Interviewer: The target is a PadR N-terminal domain-containing transcription regulator from the Terrabacteria group: MEYCVLATIGDGEMYGLDIANGLQRRGLLTSEGTLYPLLARLRRNGLVKTSWRESSQGAPRRYYTLTESGQQSLAAFAEVWETFSASVTDTLNSTTGGTP

The starting antibody Fv, numbered sequentially along each chain, is: VH: EVQLQQSGPELVQPGASVKISCKTSGYNDDFDGIHWVKQSHGKSLEWIGGILIESGKASYKQSFKDKATLTVDKSSSTAYMELNSLTSEDSAVYYCATWDGDYWGQGTLVTVSA VL: DILLTQSPAILSVSPGERVSFSCRASQSIGEFLHWFQQRINGSPRLLIEYASVLASGIPSRFSGSGSGTDFTLTINSVESEDIADYYCQQVYGYSGTFGSGTKLEIK

Backbone model:
Amino acid sequence: MEYCVLATIGDGEMYGLDIANGLQRRGLLTSEGTLYPLLARLRRNGLVKTSWRESSQGAPRRYYTLTESGQQSLAAFAEVWETFSASVTDTLNSTTGGTP
Amino acid sequence: EVQLQQSGPELVQPGASVKISCKTSGYNDDFDGIHWVKQSHGKSLEWIGGILIESGKASYKQSFKDKATLTVDKSSSTAYMELNSLTSEDSAVYYCATWDGDYWGQGTLVTVSA
Amino acid sequence: DILLTQSPAILSVSPGERVSFSCRASQSIGEFLHWFQQRINGSPRLLIEYASVLASGIPSRFSGSGSGTDFTLTINSVESEDIADYYCQQVYGYSGTFGSGTKLEIK
Repeated sequence: MEYCVLATIGDGEMYGLDIANGLQRRGLLTSEGTLYPLLARLRRNGLVKTSWRESSQGAPRRYYTLTESGQQSLAAFAEVWETFSASVTDTLNSTTGGTP
Repeated sequence: EVQLQQSGPELVQPGASVKISCKTSGYNDDFDGIHWVKQSHGKSLEWIGGILIESGKASYKQSFKDKATLTVDKSSSTAYMELNSLTSEDSAVYYCATWDGDYWGQGTLVTVSA
Repeated sequence: DILLTQSPAILSVSPGERVSFSCRASQSIGEFLHWFQQRINGSPRLLIEYASVLASGIPSRFSGSGSGTDFTLTINSVESEDIADYYCQQVYGYSGTFGSGTKLEIK
């Protein structure tokens, strides 16, 4: 889940609701109750940073961007995932790839 | 080592004004703004308002809109809160803090005496 | 206005006991609740953000749970340094309301 959040932010700057909507559209998030604690942990671990932006008539909004460490962590995950997912796919095809 | 250093205690007369300072040091990267909190003796904390450092834009709780004025001096990394038309109900400890709540000033005691 | 009700007003426990603090919101605030500690003559200190995430430098005996309207701060094994007032704060709305606090006393 952590890496799905990092990937959703990517090289942009995102308001938390936009992150939630992006994850929900991909079927990766079922409630916001898991997102904001995760974002807080990512900030504490130095993988994201935040900025507060004024809004026209409401409270400031919290925006998230990846730090350099966050970008490096995402890149490292992407390499490992490429190999791992290929291996899982081969395994699944071996168990389900009988003659038609 | 983020530190928020507040100005010292104030003893003032009713009807006067006071300006409390909150100087930041050691802060980097995520320092966007300062918010202010009131604590009357033996009571809970009350959010007053906050100010974004870069824009100088302040926001206030409705009950404090006519009482408090928040400003910032970017060059000295110092935020200010001015309280006007003081009454005994304004006697309290006033804290500044970073928006995320990770760092708090030591508090400034304001005493309004007759 | 979102009201936060903390209960009880005073908790009195022995060292090493597990203690839980309750905070209830007048409407759903999701996970947008922070917990603070304030020792006598001290400034508030952030313990937990977003209901469950431990702040930097906070001992692991502290934990937070809850979502929506009911939130709990827990100290697994109370130590004498934990004598303090404990406050919850909602950060769902603009103006961040604080609860009335719970005083922790050690027998």

Every structure and binding effect here is computed rather than measured.

In the model, does VL Y50->F tighten or loosen the complex?

Designer: It loosens the modelled complex. The tyrosine rests against target Y36, P37 and A40 and hydrogen-bonds to target R62. The mutant cannot be placed reliably, but phenylalanine lacks the hydroxyl, which suggests that bond matters.

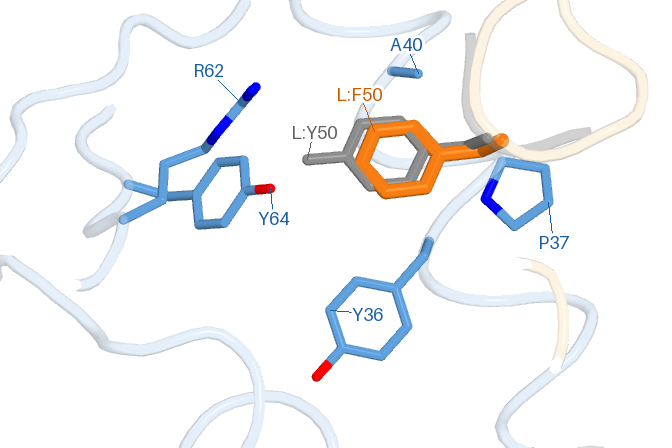
VL Y50->F, old side chain gray and new orange, with target Y36, P37, A40, R62 and Y64 in blue. Each close-up shows one of several predicted models, with close polar atoms joined by dashes; a bond that most other predictions lack is treated as absent in the text.

Interviewer: Would VL E31->M outcompete the parent sequence?

Designer: No, it is predicted to lose. The glutamate lies against target G33 and P37. With no dependable structure for the mutant, the cause is unclear.

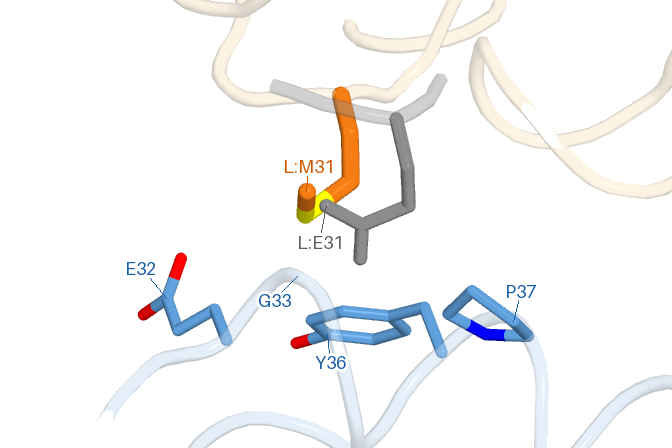
VL E31->M with target E32, G33, Y36 and P37.

Interviewer: Is VL Y50->G a downgrade?

Designer: Yes, a predicted downgrade, with no convincing binding mode. Glycine removes both the ring that covers the target helix and the hydroxyl that can reach target R62.

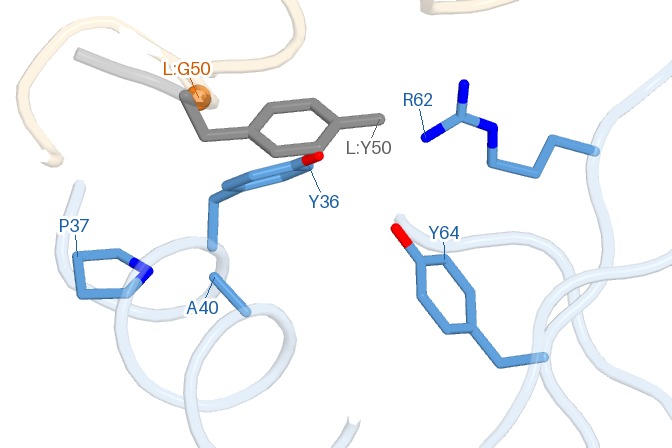
VL Y50->G with target Y36, P37, A40 and R62.

Interviewer: Would you expect VH D100->N to loosen the binder's hold?

Designer: Yes, the predicted hold loosens. The aspartate forms a salt bridge with target R43. The mutant's placement is uncertain, but asparagine is similar in size and neutral, so the missing charge is the likely cause.

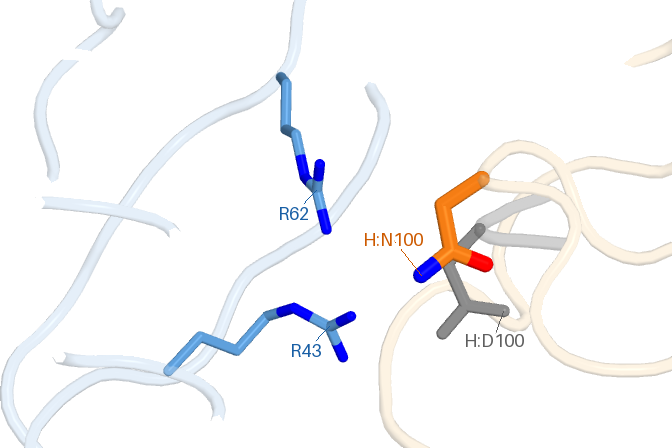
VH D100->N with target R43 and R62.

Interviewer: Verdict on VL E49->V?

Designer: Detrimental, by prediction. This framework glutamate touches target A40 and pairs with target R43 and R44. Valine cannot form those salt bridges, and the model finds no trustworthy arrangement for the mutant.

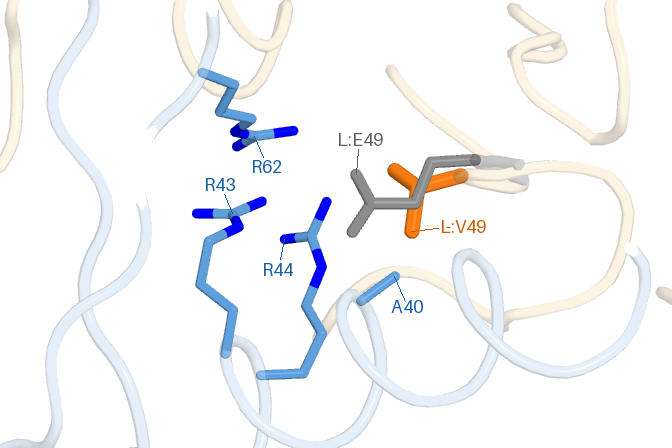
VL E49->V, overlaid on the parent's pose, with target A40, R43, R44 and R62.

Interviewer: Does VH G33->I tighten or loosen the complex?

Designer: It tightens the modelled complex and joins the parent sequence. Glycine makes no steady contact, whereas isoleucine presses against target W52. Covering that large aromatic side chain apparently outweighs two lost contacts, VH W99 with target P60 and VL Y94 with target A59.

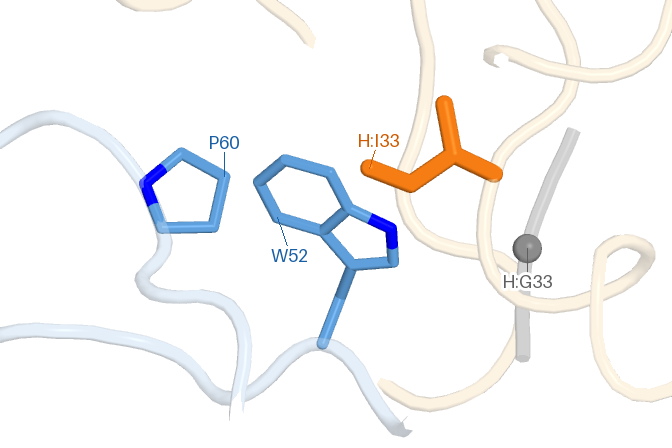
VH G33->I with target W52 and P60.

Interviewer: Would VL Y50->V outcompete this new parent sequence?

Designer: No, it is predicted to lose badly, and its position on the target is unresolved. Short, branched valine presumably replaces neither the tyrosine's broad face on the helix nor its bond to target R62.

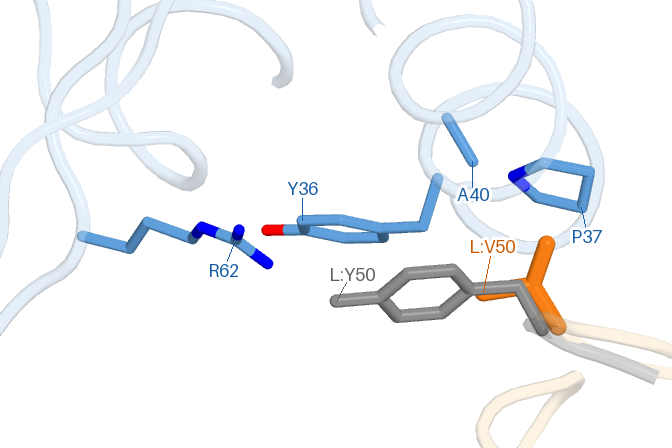
VL Y50->V, overlaid on the parent's pose, with target Y36, P37, A40 and R62.

Interviewer: Should VL Y94->F count as a downgrade?

Designer: No, it is a predicted upgrade and is carried forward. Both rings sit on target P60, so the contacts do not explain the gain. A less polar ring may simply suit the proline better.

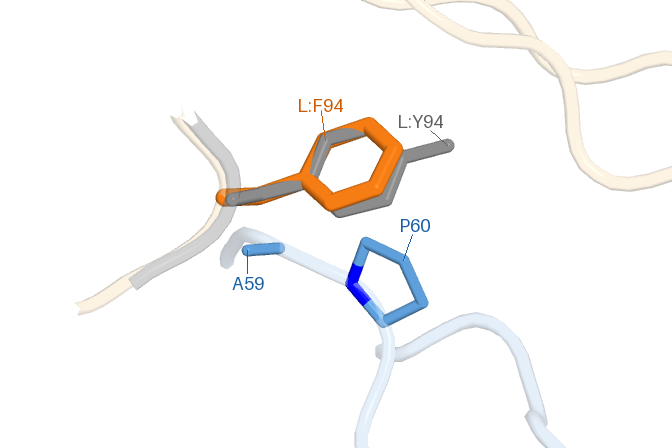
VL Y94->F with target A59 and P60.

Interviewer: Would you expect VH F31->S + VL S52->E to loosen the hold?

Designer: No, the computed hold tightens, and both mutations enter the parent sequence. VL S52 only grazes target P37 and R41, while glutamate settles against the proline and forms a salt bridge with the arginine. VH position 31 has no steady contact either way. Elsewhere, target R43 gains a hydrogen bond from VH N28 and loses its bridge to VL E49. The new charge pair is a plausible explanation, but neither mutation is tested alone.

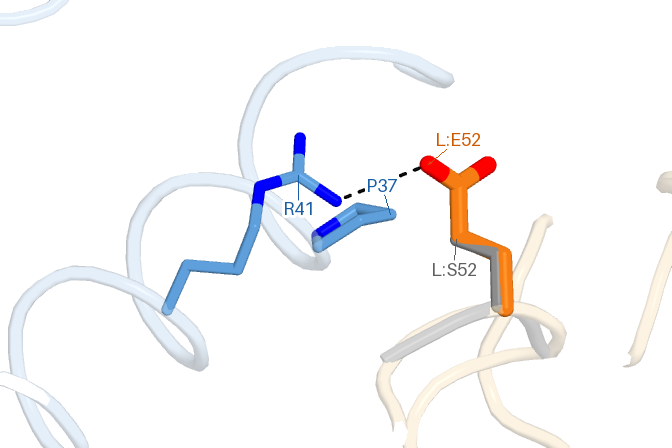
VL S52->E with target P37 and R41.

Interviewer: Verdict on VL F32->H?

Designer: Neutral in the model, so the parent sequence stays. Either ring leans on target Y36. The bond from VH N28 to target R43 disappears at little apparent cost.

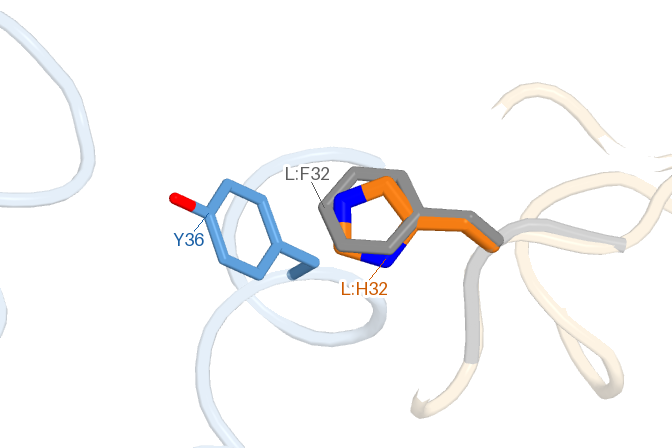
VL F32->H with target Y36.

Interviewer: Does VL A51->V tighten or loosen the complex?

Designer: Neither; predicted binding is about the same, and alanine stays. Neither residue steadily touches the target. Elsewhere, VH S31 gains contacts with target S51 and W52, and VH S55 bonds to target E54. VH N28 and D29 release target R43, and VH D29 also loses its bond to the target T50 backbone. These shifts may cancel.

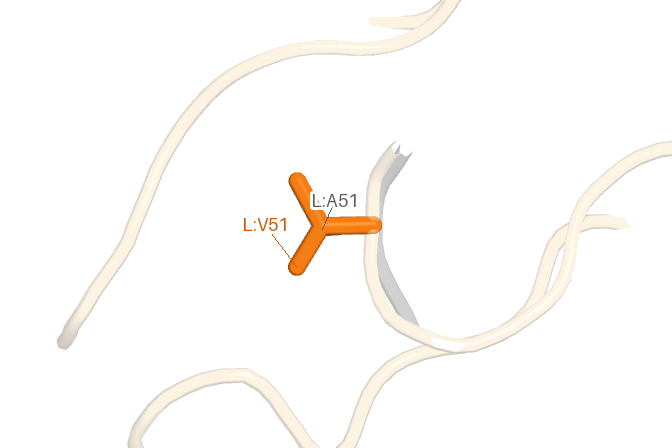
VL A51->V, with no target residue close enough to draw.

Interviewer: Would VL F32->H + VL F94->W outcompete the parent sequence?

Designer: Plausibly not; they look evenly matched in the model, and neither mutation is kept. Histidine preserves the contact with target Y36. The larger tryptophan reaches target A59 as well as P60, without evident benefit.

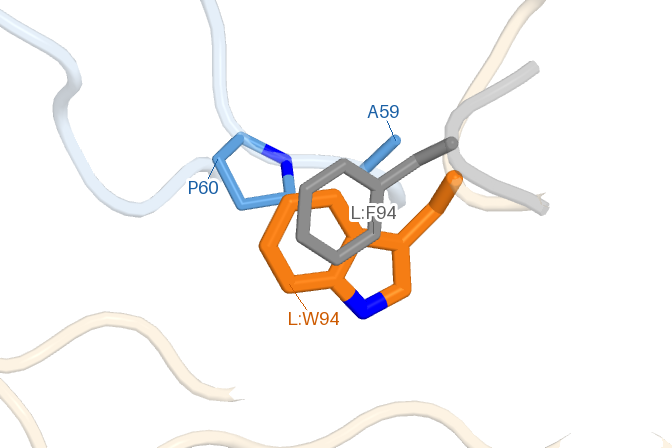
VL F94->W with target A59 and P60.

Interviewer: Is VL E31->M a downgrade from the current parent sequence?

Designer: No, it is predicted to be a lateral move and is not adopted. Methionine keeps the contact with target P37 but loses G33, while target R43 trades VH N28 for VL E49. The same mutation hurts the starting design, so its effect seems to depend on the surrounding sequence.

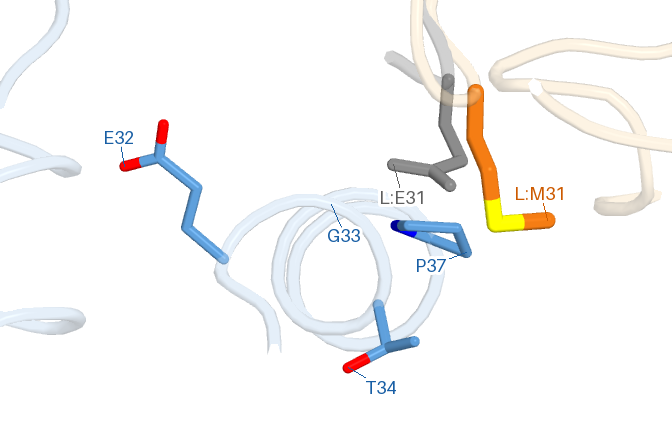
VL E31->M with target E32, G33, T34 and P37.

Interviewer: Would you expect VH D32->N + VL F32->H to loosen the hold?

Designer: Yes, it loosens in the model. Asparagine still touches target W52 but loses the aspartate's hydrogen bond to its backbone, while histidine stays on target Y36. VH L52 also leaves target W52 and VH N28 leaves target R43, although VH S55 bonds to target E54. Since the histidine alone is neutral, suspicion falls on the asparagine.

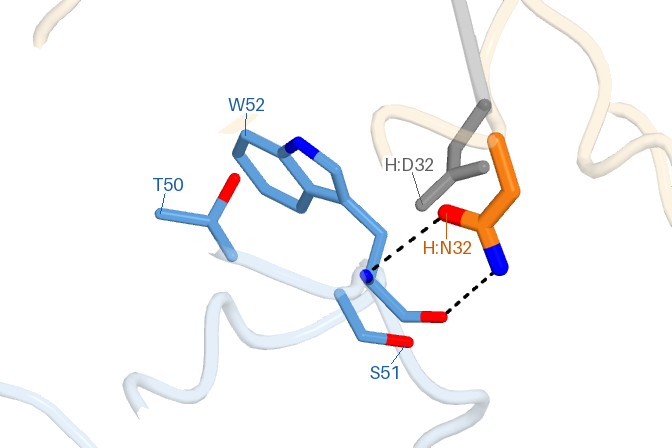
VH D32->N with target T50, S51 and W52.

Interviewer: Verdict on VL L54->S?

Designer: Neutral by prediction, so leucine stays. Both residues merely brush target R44, and an added hydrogen bond from VH S55 to target E54 brings no clear gain.

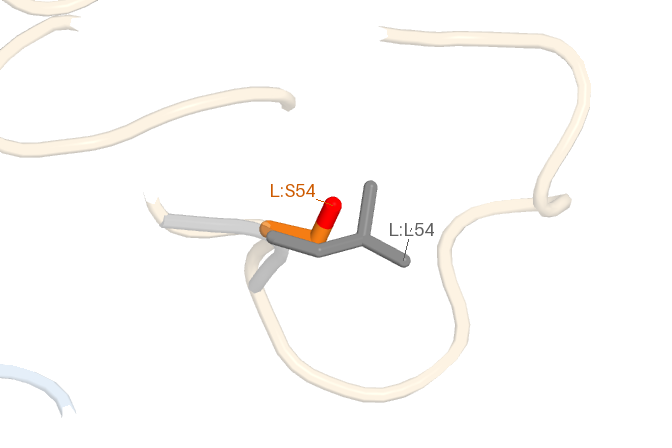
VL L54->S, with no target residue close enough to draw.

Interviewer: Does VL E49->Q tighten or loosen the complex?

Designer: It loosens the modelled complex greatly. The salt bridge with target R44 becomes a hydrogen bond, and the contact with target A40 goes. Glutamine nearly matches glutamate in shape, and valine also loses here, so the negative charge is probably what counts.

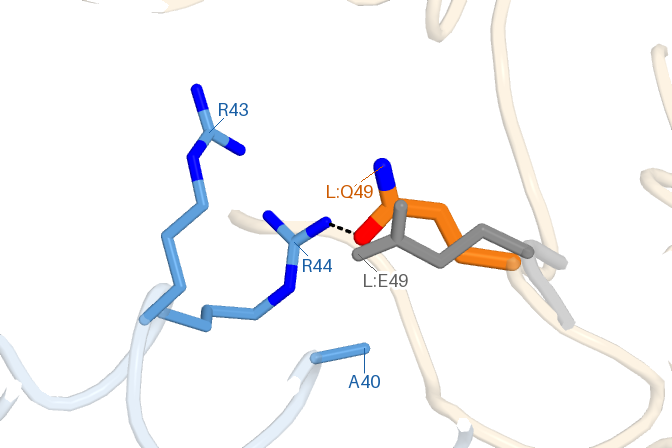
VL E49->Q with target A40, R43 and R44.

Interviewer: Would VH D32->N alone outcompete the parent sequence?

Designer: No, it is expected to lose. This time asparagine keeps the bond to the target W52 backbone but no longer nestles against that residue. VH N28 and D29 lose their links to target R43, and VH D29 drops a bond to target T50, while VL E49 regains its bridge to target R43. The two asparagine mutants lose different contacts, so the shared cause may be less negative charge facing an arginine-rich site.

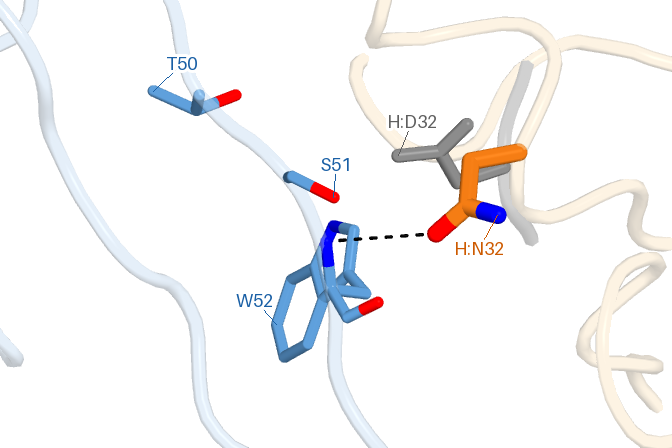
VH D32->N with target T50, S51 and W52.

Interviewer: Should VH D30->E + VL E31->M count as a downgrade?

Designer: No, essentially a lateral move in the model, and neither is kept. VH D30 only skims target R43 and R62, whereas the longer glutamate forms a salt bridge with R43. Methionine again holds target P37 and loses G33. VH S55 gains its bond to target E54, and VH N28 loses its bond to target R43, so that arginine may just be exchanging partners.

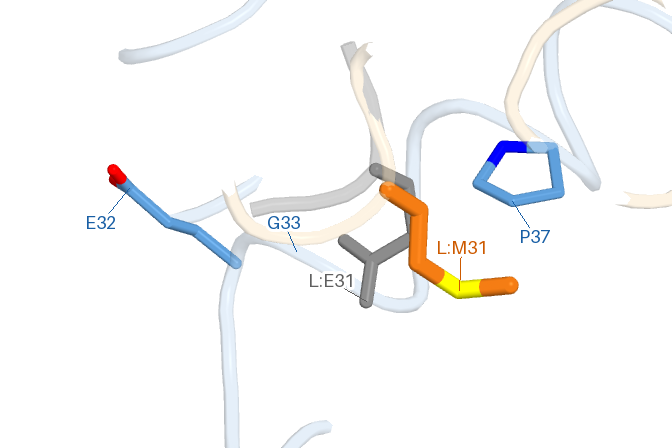
VL E31->M with target E32, G33 and P37.

Interviewer: Which design is best overall?

Designer: The one carrying VH F31->S + VH G33->I + VL S52->E + VL Y94->F. It is predicted to bind far better than the start, with moderate confidence in the modelled interface.

Its sequence is: VH: EVQLQQSGPELVQPGASVKISCKTSGYNDDSDIIHWVKQSHGKSLEWIGGILIESGKASYKQSFKDKATLTVDKSSSTAYMELNSLTSEDSAVYYCATWDGDYWGQGTLVTVSA VL: DILLTQSPAILSVSPGERVSFSCRASQSIGEFLHWFQQRINGSPRLLIEYAEVLASGIPSRFSGSGSGTDFTLTINSVESEDIADYYCQQVYGFSGTFGSGTKLEIK

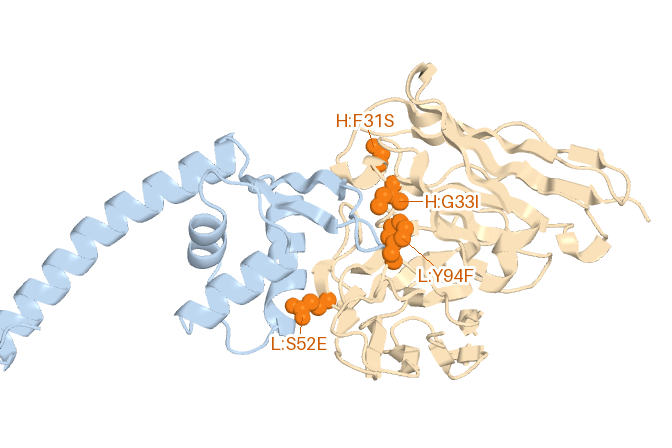
The whole final complex, target pale blue and binder pale orange, with side chains that differ from the start as orange spheres.

Interviewer: What does this target want from a binder?

Designer: The predictions favor acidic side chains facing its arginines: VL E49 at target R44, VH D100 at R43 and R62, and probably VL E52 at R41. VH D29 and D102 add salt bridges, though neither is tested by mutation.

They also favor nonpolar cover, with VH I33 on target W52 and VL F94 on target P60. VH position 32 prefers aspartate beside the target W52 backbone. VL position 50 prefers tyrosine, which both lies on the helix and bonds to target R62. There is more freedom at VL 32, where histidine serves about as well as phenylalanine, and at the peripheral VL 51 and 54.

The changes to avoid, on these predictions, are replacing VL Y50 and neutralizing VL E49, VH D32 or VH D100, even with an amide of nearly the same shape.